Mutating an antibody Fv against a bacterial toxin

Target, a bacterial toxin: MAFYWNEDKNKQLKNQRAISFERIVVAIEEGHLIDVFENPNKEKYQNQLIMIVDIDGYAVCVPCVKEDNGDYFLKTLFPSRKYTKVYDLGGNK

Starting Fv, with VH and VL each numbered sequentially: VH: QITLKESGPTLVKPTQTLTLTCTVSGFSLKSYIMNWIRQPPGKALEWLGVISRGDYKDYNAAFMSRLTITKDNSKNQVVLTMNNMDPVDTATYYCARARKRGYGNALEYWGQGTLVTVSS VL: DIQMTQSPSSLSASVGDRVTITCKASQDIYKRLAWYQQKPGKAPKLLIYDATSLQTGVPDRFSGSGYGTDFTFTISSLQPEDIATYFCQQNRFFTGTFGQGTKLEIK

A model of the two together, with the target as the first chain:
Amino acid sequence: MAFYWNEDKNKQLKNQRAISFERIVVAIEEGHLIDVFENPNKEKYQNQLIMIVDIDGYAVCVPCVKEDNGDYFLKTLFPSRKYTKVYDLGGNK
Amino acid sequence: QITLKESGPTLVKPTQTLTLTCTVSGFSLKSYIMNWIRQPPGKALEWLGVISRGDYKDYNAAFMSRLTITKDNSKNQVVLTMNNMDPVDTATYYCARARKRGYGNALEYWGQGTLVTVSS
Amino acid sequence: DIQMTQSPSSLSASVGDRVTITCKASQDIYKRLAWYQQKPGKAPKLLIYDATSLQTGVPDRFSGSGYGTDFTFTISSLQPEDIATYFCQQNRFFTGTFGQGTKLEIK
Repeated sequence: MAFYWNEDKNKQLKNQRAISFERIVVAIEEGHLIDVFENPNKEKYQNQLIMIVDIDGYAVCVPCVKEDNGDYFLKTLFPSRKYTKVYDLGGNK
Repeated sequence: QITLKESGPTLVKPTQTLTLTCTVSGFSLKSYIMNWIRQPPGKALEWLGVISRGDYKDYNAAFMSRLTITKDNSKNQVVLTMNNMDPVDTATYYCARARKRGYGNALEYWGQGTLVTVSS
Repeated sequence: DIQMTQSPSSLSASVGDRVTITCKASQDIYKRLAWYQQKPGKAPKLLIYDATSLQTGVPDRFSGSGYGTDFTFTISSLQPEDIATYFCQQNRFFTGTFGQGTKLEIK
């Protein structure tokens, strides 16, 4: 299992949100991948998964697609106040 | 006290469907990722699959065509279903929970295991 | 899939001996390796996680080392109660591949 992405999108995310896909991969490999679920908006995002990654006590949602070879294509990321509460992440639990 | 207990032991005929239930206590099932592992007699441990907190399943490719994992958080139960059983599937089956809530963590809590015998 | 090659398959040693078991991963797993002890008829027991971290309640004669692809498990002074089969497991990703096991006997 490997992670890959569009590098132009990664540069955009670094500039806009100060979070990179490389930071996400490091967090996952350090055991901070909290959950994975199917995107609830199946009409627009069929076969898309959402990874919930703990970045410094805050939930970062990472929409992705699992490829047939078992690799994950990371599409984007956004911090989420909702999921930080749902997964009880505040304060480095 | 955290406990996990697999149903059984189970005797199954070839081609039949195996269903195992793991009942947990001492923690909230909705907060943890759950694993199934098996061990044929005298052989290595084989990871079968996982079910996430958000109900996403991932399976060992060797078994994914006939393997289903589901759960019921309100009953504290995780269920393994395996179709088309064969004598080579005779093994002890374990459910297990990792040390921490997320992925990529070692398996600290194991059920006692349940023997599944597949014989004609 | 990440393959784990464990060596040796079996080992015979005397009480007080230093025992070493190795695992080799087919690709980089960083520190994401666990060691388990399994006695006959029992579930595996976690001894070491993240390659070097000793699980609570495990005697300090057990240790682990390594990073990347090559990992070592050591019992500094073998005790009679250490008769068991020992397994390594990688857990870098969602799937948790196990080594084939090392059967340890006292002689």

Every structure and binding effect described here was predicted by computation, and none was measured.

1. The variant with VH Gly102Asp and Tyr103Gln had predicted binding on par with the starting design, which remained the baseline. In CDR-H3, VH Tyr103 had made a backbone hydrogen bond with target Leu33 and rested against Leu33, Asp35 and Val36. Glutamine bonded instead to the target's Ile28 backbone and lay against Ile28 and Leu33, while VH Asp102 hardly reached the toxin. The exchanged contacts were apparently of similar worth.

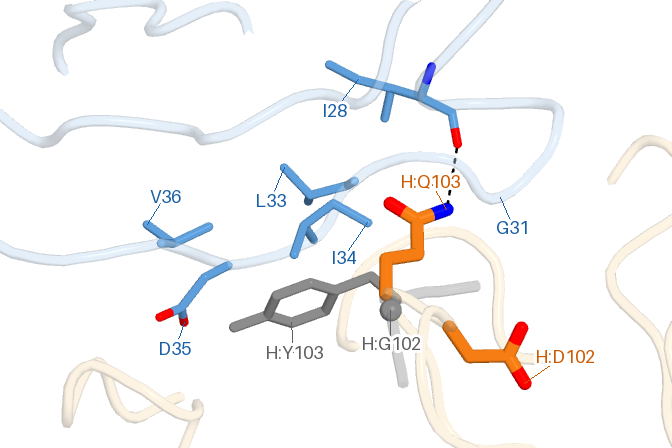
VH Tyr103Gln and Gly102Asp, with old side chains gray, new ones orange, and target residues including Ile28, Leu33 and Asp35 blue. The close-ups each come from a single predicted structure, whose polar contacts are dashed; the text goes by what most predictions agree on, which may be fewer bonds.

2. The VH Tyr103Ala and Gly104Asn variant was predicted to bind more tightly, and became the baseline. VH Ala103 kept the backbone bond and packing with target Leu33, so neither required a ring. Where glycine had made no steady contact, VH Asn104 hydrogen-bonded to the target's Ile28 backbone and touched Gly31. Either reduced bulk or the added amide could have helped.

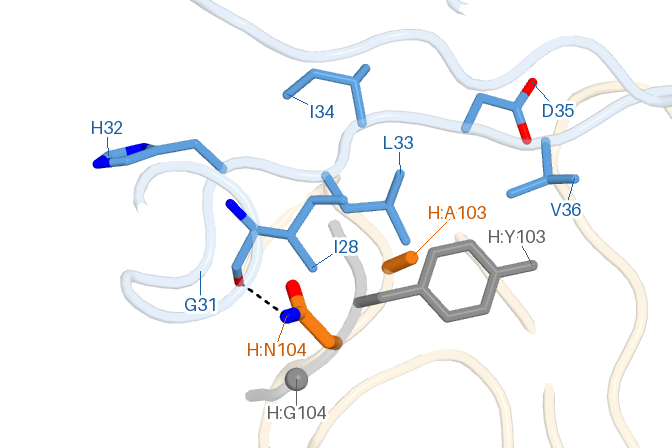
VH Tyr103Ala and Gly104Asn beside target Ile28, Gly31 and Leu33.

3. In the modelled complex, VH Ser52Ile, Tyr56His and Asn105Leu sharply reduced affinity, and were dropped. In CDR-H2, VH Ser52 had hydrogen-bonded to target Asp35 and the Val36 backbone, and VH Tyr56 had covered target Val36 and Leu49. VH Asn105 had only grazed target Gly31. The variant could not be placed reliably on the toxin, so no new contacts were available to explain the loss.

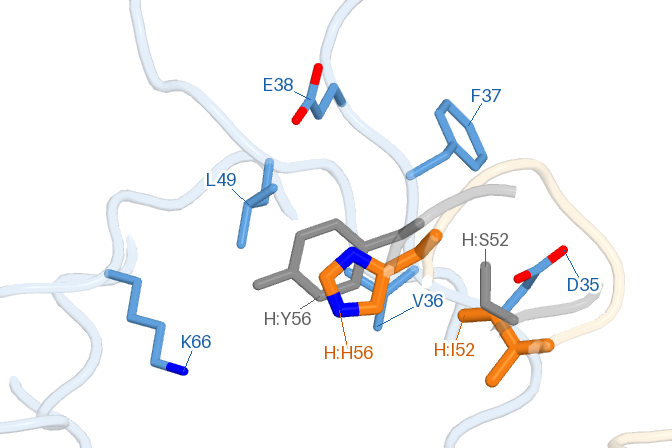
VH Tyr56His and Ser52Ile with target Asp35, Val36 and Leu49.

4. VH Gly102Tyr with VL Arg92Tyr and Phe94Leu probably improved binding, according to the prediction, and all were carried forward. VH Tyr102 reached target His32, Ile34 and Asp54, hydrogen-bonding to the last, where glycine had offered almost nothing. In CDR-L3, VL Tyr92 traded a salt bridge to target Glu29 and a bond to the Met1 backbone for packing across Met1, Phe3 and Glu29. VL Leu94 still met target Val36. Broader aromatic coverage plausibly contributed.

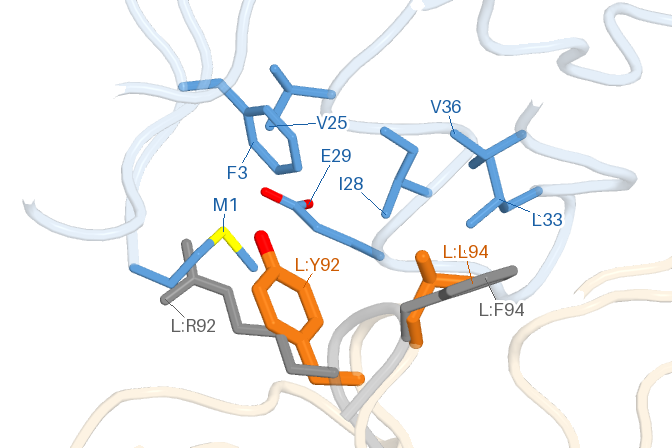
VL Arg92Tyr and Phe94Leu near target Met1, Phe3, Glu29 and Val36.

5. In this model, VH Ile33His, Gly54Ser and Lys100Thr appeared to leave binding no better or worse, and the baseline stood. In CDR-H1, VH His33 newly bonded to the target's Ile34 backbone and leaned on Asp35. VH Ser54 bonded to target Asp35, as glycine's backbone had, and also to the Val36 backbone. However, VH Ser52 lost its bond to target Val36 and VH Arg53 its bond to target Asp35, perhaps cancelling the gains. VH position 100 made no steady contact either way.

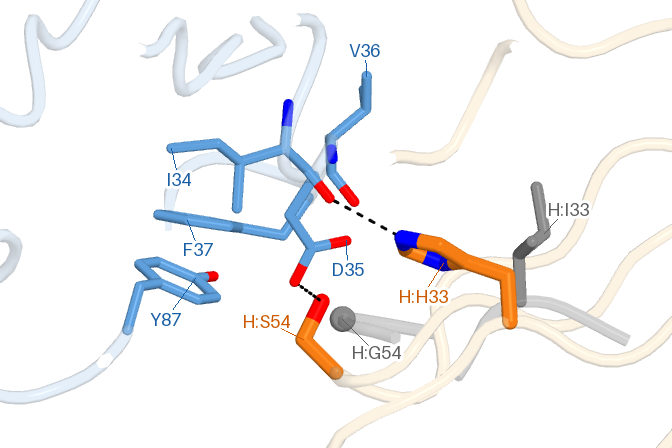
VH Gly54Ser and Ile33His beside target Ile34, Asp35 and Val36.

6. For the VH Ile33His, Ser52Leu and Gly54Ser variant, computed binding was stronger, and it became the baseline. VH His33 and Ser54 bonded as in variant 5, with the serine also touching target Phe37. VH Leu52 gave up serine's hydrogen bonds to pack against target Val36. The comparison suggested a useful division of labour, with VH position 54 satisfying this strand's polar groups and 52 covering its hydrophobic side chain, although the two variants also differed at VH position 100.

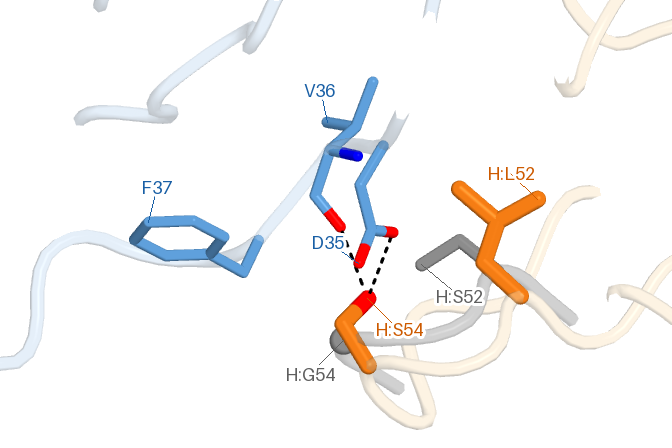
VH Gly54Ser and Ser52Leu with target Asp35, Val36 and Phe37.

7. The VH Ser54His, Asn104Asp and Asn105Leu variant was predicted to bind far less tightly, and was discarded. VH His54 bonded to target Asp35 and Tyr87 but lost the Val36 backbone. The two asparagines had bonded to the target backbone at Ile28, Leu33 and Gly31, and their replacements did not. Neither aspartate nor leucine normally has a side-chain donor for backbone carbonyls, which may have been part of the cost.

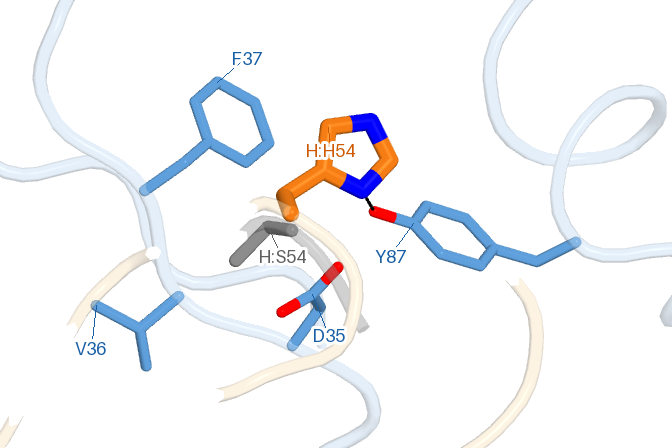
VH Ser54His among target Asp35, Val36, Phe37 and Tyr87.

8. Together, VH Ser54His, VH Tyr56Phe and VL Gln27Leu greatly reduced modelled affinity, leaving the baseline in place. VH His54 again reached target Tyr87 and lost the Val36 backbone bond. VH Phe56 retained target Val36 and Leu49 and added Phe37, while VL Leu27 in CDR-L1 forfeited a bond to the target's Met1 backbone. Histidine's presence in successive large losses suggested that it fitted poorly against this strand.

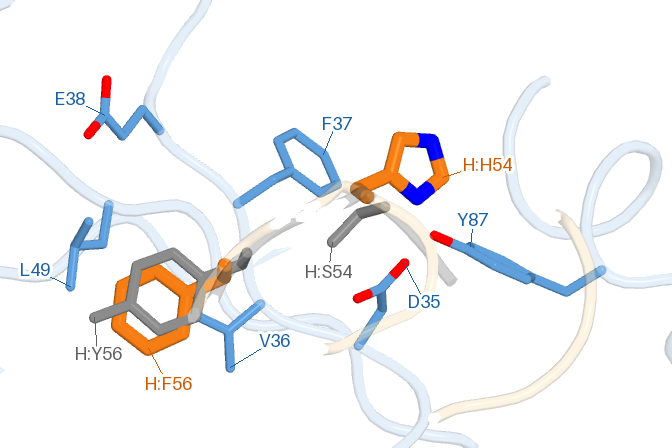
VH Ser54His and Tyr56Phe near target Asp35, Phe37, Leu49 and Tyr87.

9. VH Ala103Tyr and Asn104Gly with VL Tyr30His probably impaired binding, as computed, and were not kept. VH Tyr103 made only the contacts with target Leu33 that alanine had made, while VH Gly104 lost the bonds to the target's Ile28 and Leu33 backbone. VL His30 preserved tyrosine's bond and packing with target Glu29. Reversing variant 2 therefore seemed the likelier cause, and a new salt bridge from VL Lys31 to target Glu30 did not compensate.

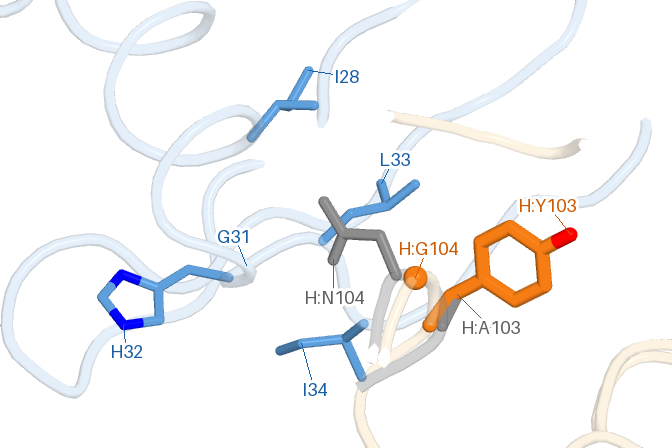
VH Ala103Tyr and Asn104Gly beside target Ile28, Gly31 and Leu33.

10. In the model, VH His33Tyr, Arg101Leu and Tyr102Lys appeared to leave the Fv worse at binding, so the baseline held. VH Tyr33 kept the bond to target Ile34 but lost packing on Asp35, and VH position 101 stayed marginal. VH Lys102 formed a salt bridge with target Asp54 and a bond to His32, yet no longer covered Gly31 or Leu33. Pairing charges, which requires shedding water, may not have repaid the lost packing.

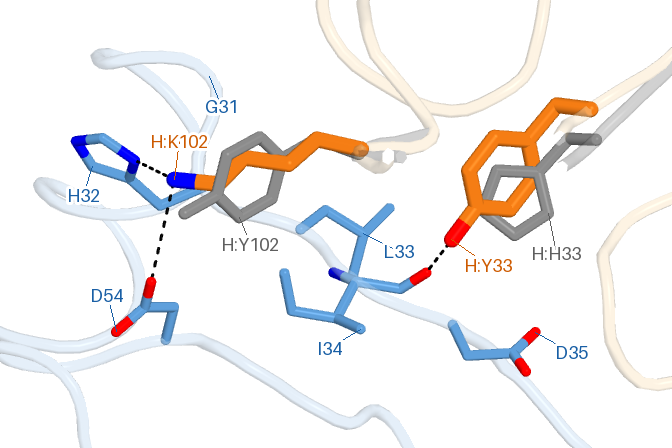
VH Tyr102Lys and His33Tyr with target His32, Ile34, Asp35 and Asp54.

11. With VH Ser54Lys, VL Arg32Gly and VL Leu94Ile, predicted binding was much weaker than that of the baseline, which was retained. VH Lys54 touched target Phe37 but bonded to neither Asp35 nor Val36. VL Gly32 abandoned arginine's packing along target Glu29, Glu30 and Gly31, and VL Ile94 only brushed target Leu33 and Val36, where leucine had packed. Every mutation removed contacts, so the blame could not be apportioned.

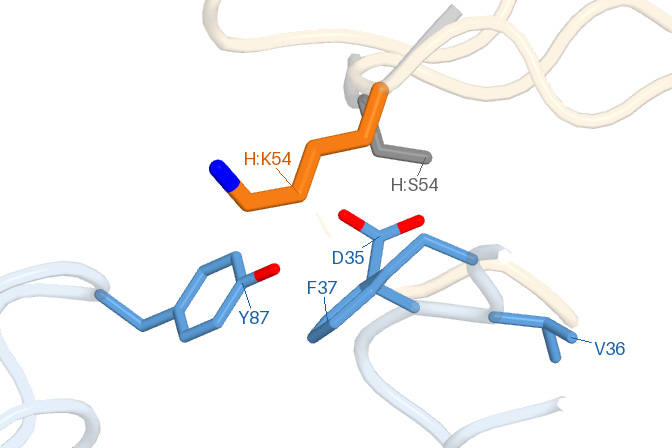
VH Ser54Lys near target Asp35, Val36 and Phe37.

12. The VH Tyr102Arg, Asn104Ile and Asn105Ser variant was expected to bind less tightly, and was set aside. Like lysine before it, VH Arg102 paired with target Asp54 and bonded to His32 while covering less than tyrosine. VH Ile104 and Ser105 lost the asparagines' bonds to the target backbone at Ile28, Gly31 and Leu33, which plausibly loosened CDR-H3's hold on this helix end and loop.

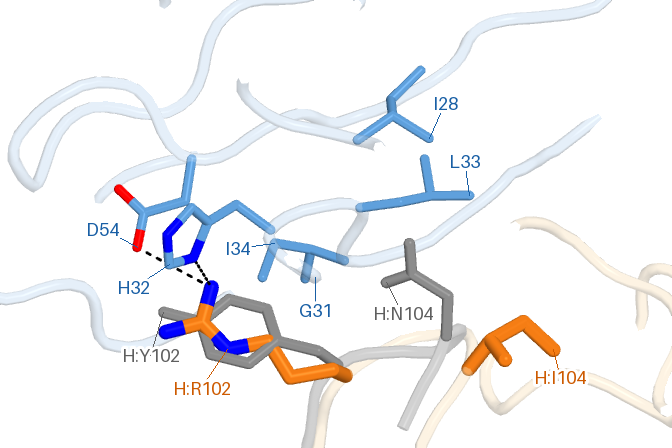
VH Tyr102Arg and Asn104Ile beside target Ile28, His32, Leu33 and Asp54.

13. In the predicted complex, VH Leu52Gln, VH Arg53Tyr and VL Phe93Trp lowered affinity severely, and were rejected. Polar VH Gln52 lost leucine's packing on target Val36, whereas VH Tyr53 still lay against target Asp35 and Tyr87. VL Trp93 kept phenylalanine's hydrophobic partners and added a bond to target Tyr72. Lost Val36 packing, and a lost bond from VH Asn104 to target Leu33, may have mattered, but the contacts did not fully explain so large a fall.

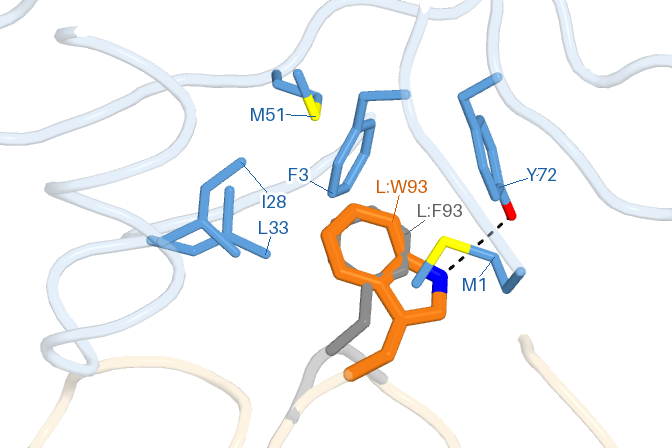
VL Phe93Trp among target Met1, Phe3, Ile28, Leu33, Met51 and Tyr72.

14. VH Tyr102Ala with VL Leu94Val probably made no difference to predicted binding, and the baseline stayed. VH Ala102 lost tyrosine's broad packing and its bond to target Asp54, while VL Val94 withdrew to the fringe of target Leu33 and Val36. A new salt bridge between VH Arg101 and target Asp88 may have compensated. Alternatively, the tyrosine contributed less than its contacts implied.

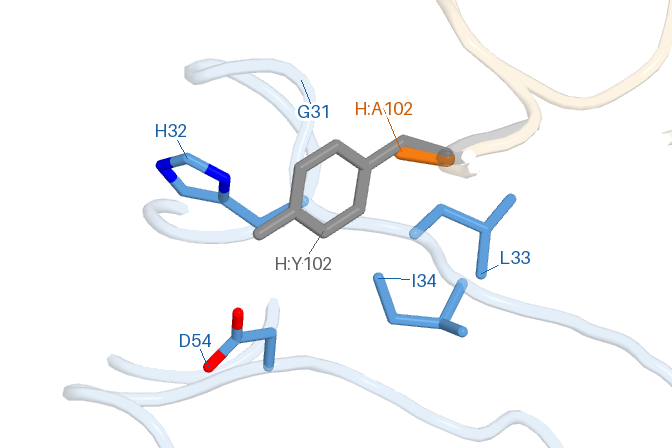
VH Tyr102Ala with target His32, Ile34 and Asp54.

15. As modelled, VH Tyr102Asn with VL Tyr92Phe and Phe93Val appeared to make a poorer binder, and none was adopted. VL Phe93 had nestled among target Met1, Phe3, Ile28, Leu33, Met51 and Tyr72, whereas valine reached only Tyr72. VL Phe92 exchanged target Met1 for Ala2, and VH Asn102 lost target Asp54 but kept Ile34 and bonded to the Gly31 backbone. Since variant 14 had tolerated losing VH Tyr102, the vacated hydrophobic patch was the stronger suspect.

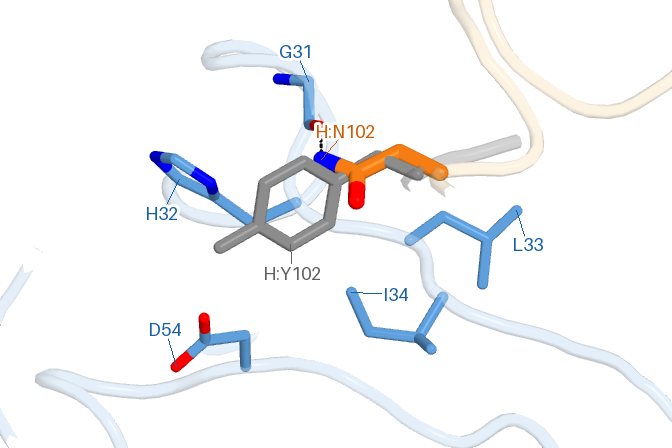
VH Tyr102Asn near target Gly31, Ile34 and Asp54.

16. The variant carrying VH Tyr56His, VH Tyr102Arg and VL Arg32Gly showed weaker computed binding, and did not replace the baseline. VH His56 still met target Val36 and Leu49, and VH Arg102 again traded some packing for a salt bridge to target Asp54. VL Gly32 lost target Glu29 through Gly31, while bonds from VH Asn104 and Asn105 to target Leu33 and Gly31 disappeared. A looser grip on that loop was a reasonable explanation.

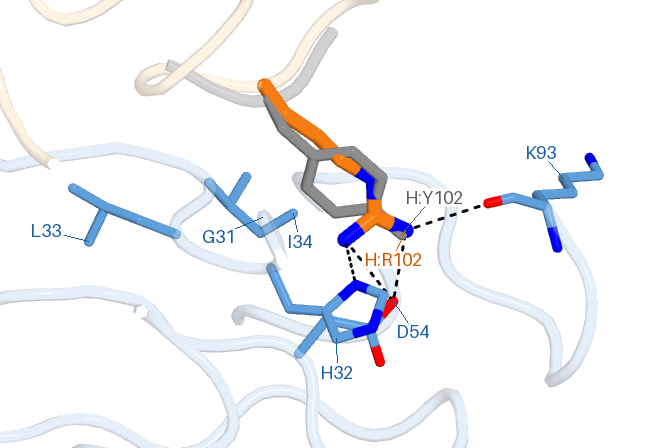
VH Tyr102Arg beside target His32, Ile34 and Asp54.

17. The VH Arg53His, VH Ser54Leu and VL Phe93Tyr variant was predicted to bind less tightly, and was dropped. VH His53 kept arginine's packing and added a bond to target Asp35, but VH Leu54 lost serine's bonds to target Asp35 and Val36. VL Tyr93 lost target Ile28, Leu33 and Met51, possibly because its hydroxyl was difficult to bury among nonpolar side chains.

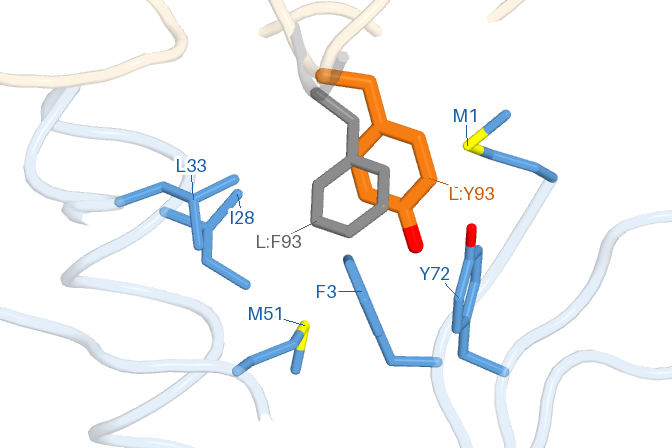
VL Phe93Tyr with target Phe3, Ile28, Leu33, Met51 and Tyr72.

18. In the modelled complex, VH Asn104Gly with VL Lys31Asn was affinity-neutral, and the baseline remained. VL position 31 stayed peripheral, near target Glu29. VH Gly104 lost the bonds to target Ile28 and Leu33, and although the VH Ser54 backbone gained a bond to target Asp35, the contacts did not readily explain this tolerance. The result hinted that VH position 103 had mattered more than 104 in variants 2 and 9.

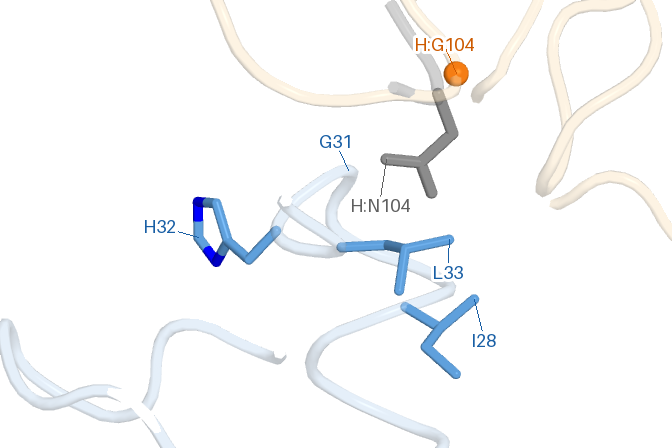
VH Asn104Gly near target Ile28, Gly31 and Leu33.

The best design was variant 6, predicted to bind far better than the start, with a confidently modelled interface. It carried VH Ile33His, Ser52Leu, Gly54Ser, Gly102Tyr, Tyr103Ala and Gly104Asn, together with VL Arg92Tyr and Phe94Leu.

Final sequence: VH: QITLKESGPTLVKPTQTLTLTCTVSGFSLKSYHMNWIRQPPGKALEWLGVILRSDYKDYNAAFMSRLTITKDNSKNQVVLTMNNMDPVDTATYYCARARKRYANNALEYWGQGTLVTVSS VL: DIQMTQSPSSLSASVGDRVTITCKASQDIYKRLAWYQQKPGKAPKLLIYDATSLQTGVPDRFSGSGYGTDFTFTISSLQPEDIATYFCQQNYFLTGTFGQGTKLEIK

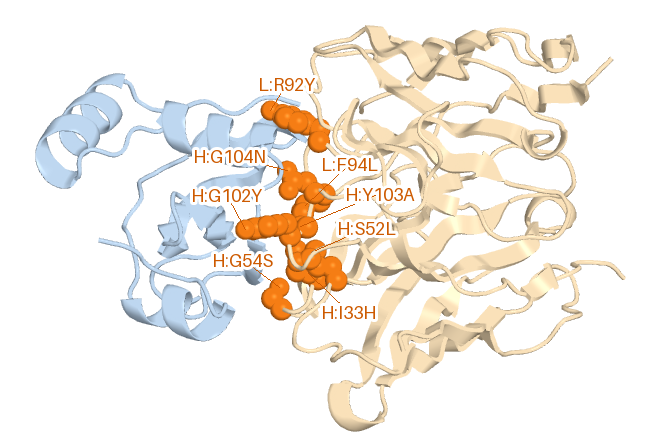
The whole final complex, with the target pale blue, the binder pale orange and side chains that differ from the start as orange spheres.

Because mutations always came in groups, preferences at single positions remained inferences. Along the target strand from Ile34 to Phe37, the predictions favored backbone hydrogen bonding beside hydrophobic cover: histidine at VH 33, a small residue such as serine at VH 54, leucine at VH 52 and an aromatic ring at VH 56. Bulky residues at VH 54, and isoleucine or glutamine at VH 52, appeared only in variants with weaker predicted binding.

Around target Ile28 to Leu33, the predictions favored a compact alanine at VH 103, asparagines at VH 104 and 105 to bond to the backbone, and the long arginine at VL 32. Glycine could be tolerated at VH 104, whereas aspartate and isoleucine, each tried alongside loss of VH Asn105, accompanied declines. VH 102 accepted tyrosine or alanine, and no variant placing a positive charge there opposite target Asp54 matched the baseline.

On the target's hydrophobic patch around Phe3, Leu33, Met51 and Tyr72, the predictions favored phenylalanine at VL 93, flanked by tyrosine at VL 92 and an aliphatic residue such as leucine at VL 94. They argued against making VL 93 smaller, larger or more polar, and against giving up packing or backbone hydrogen bonds merely to gain a salt bridge.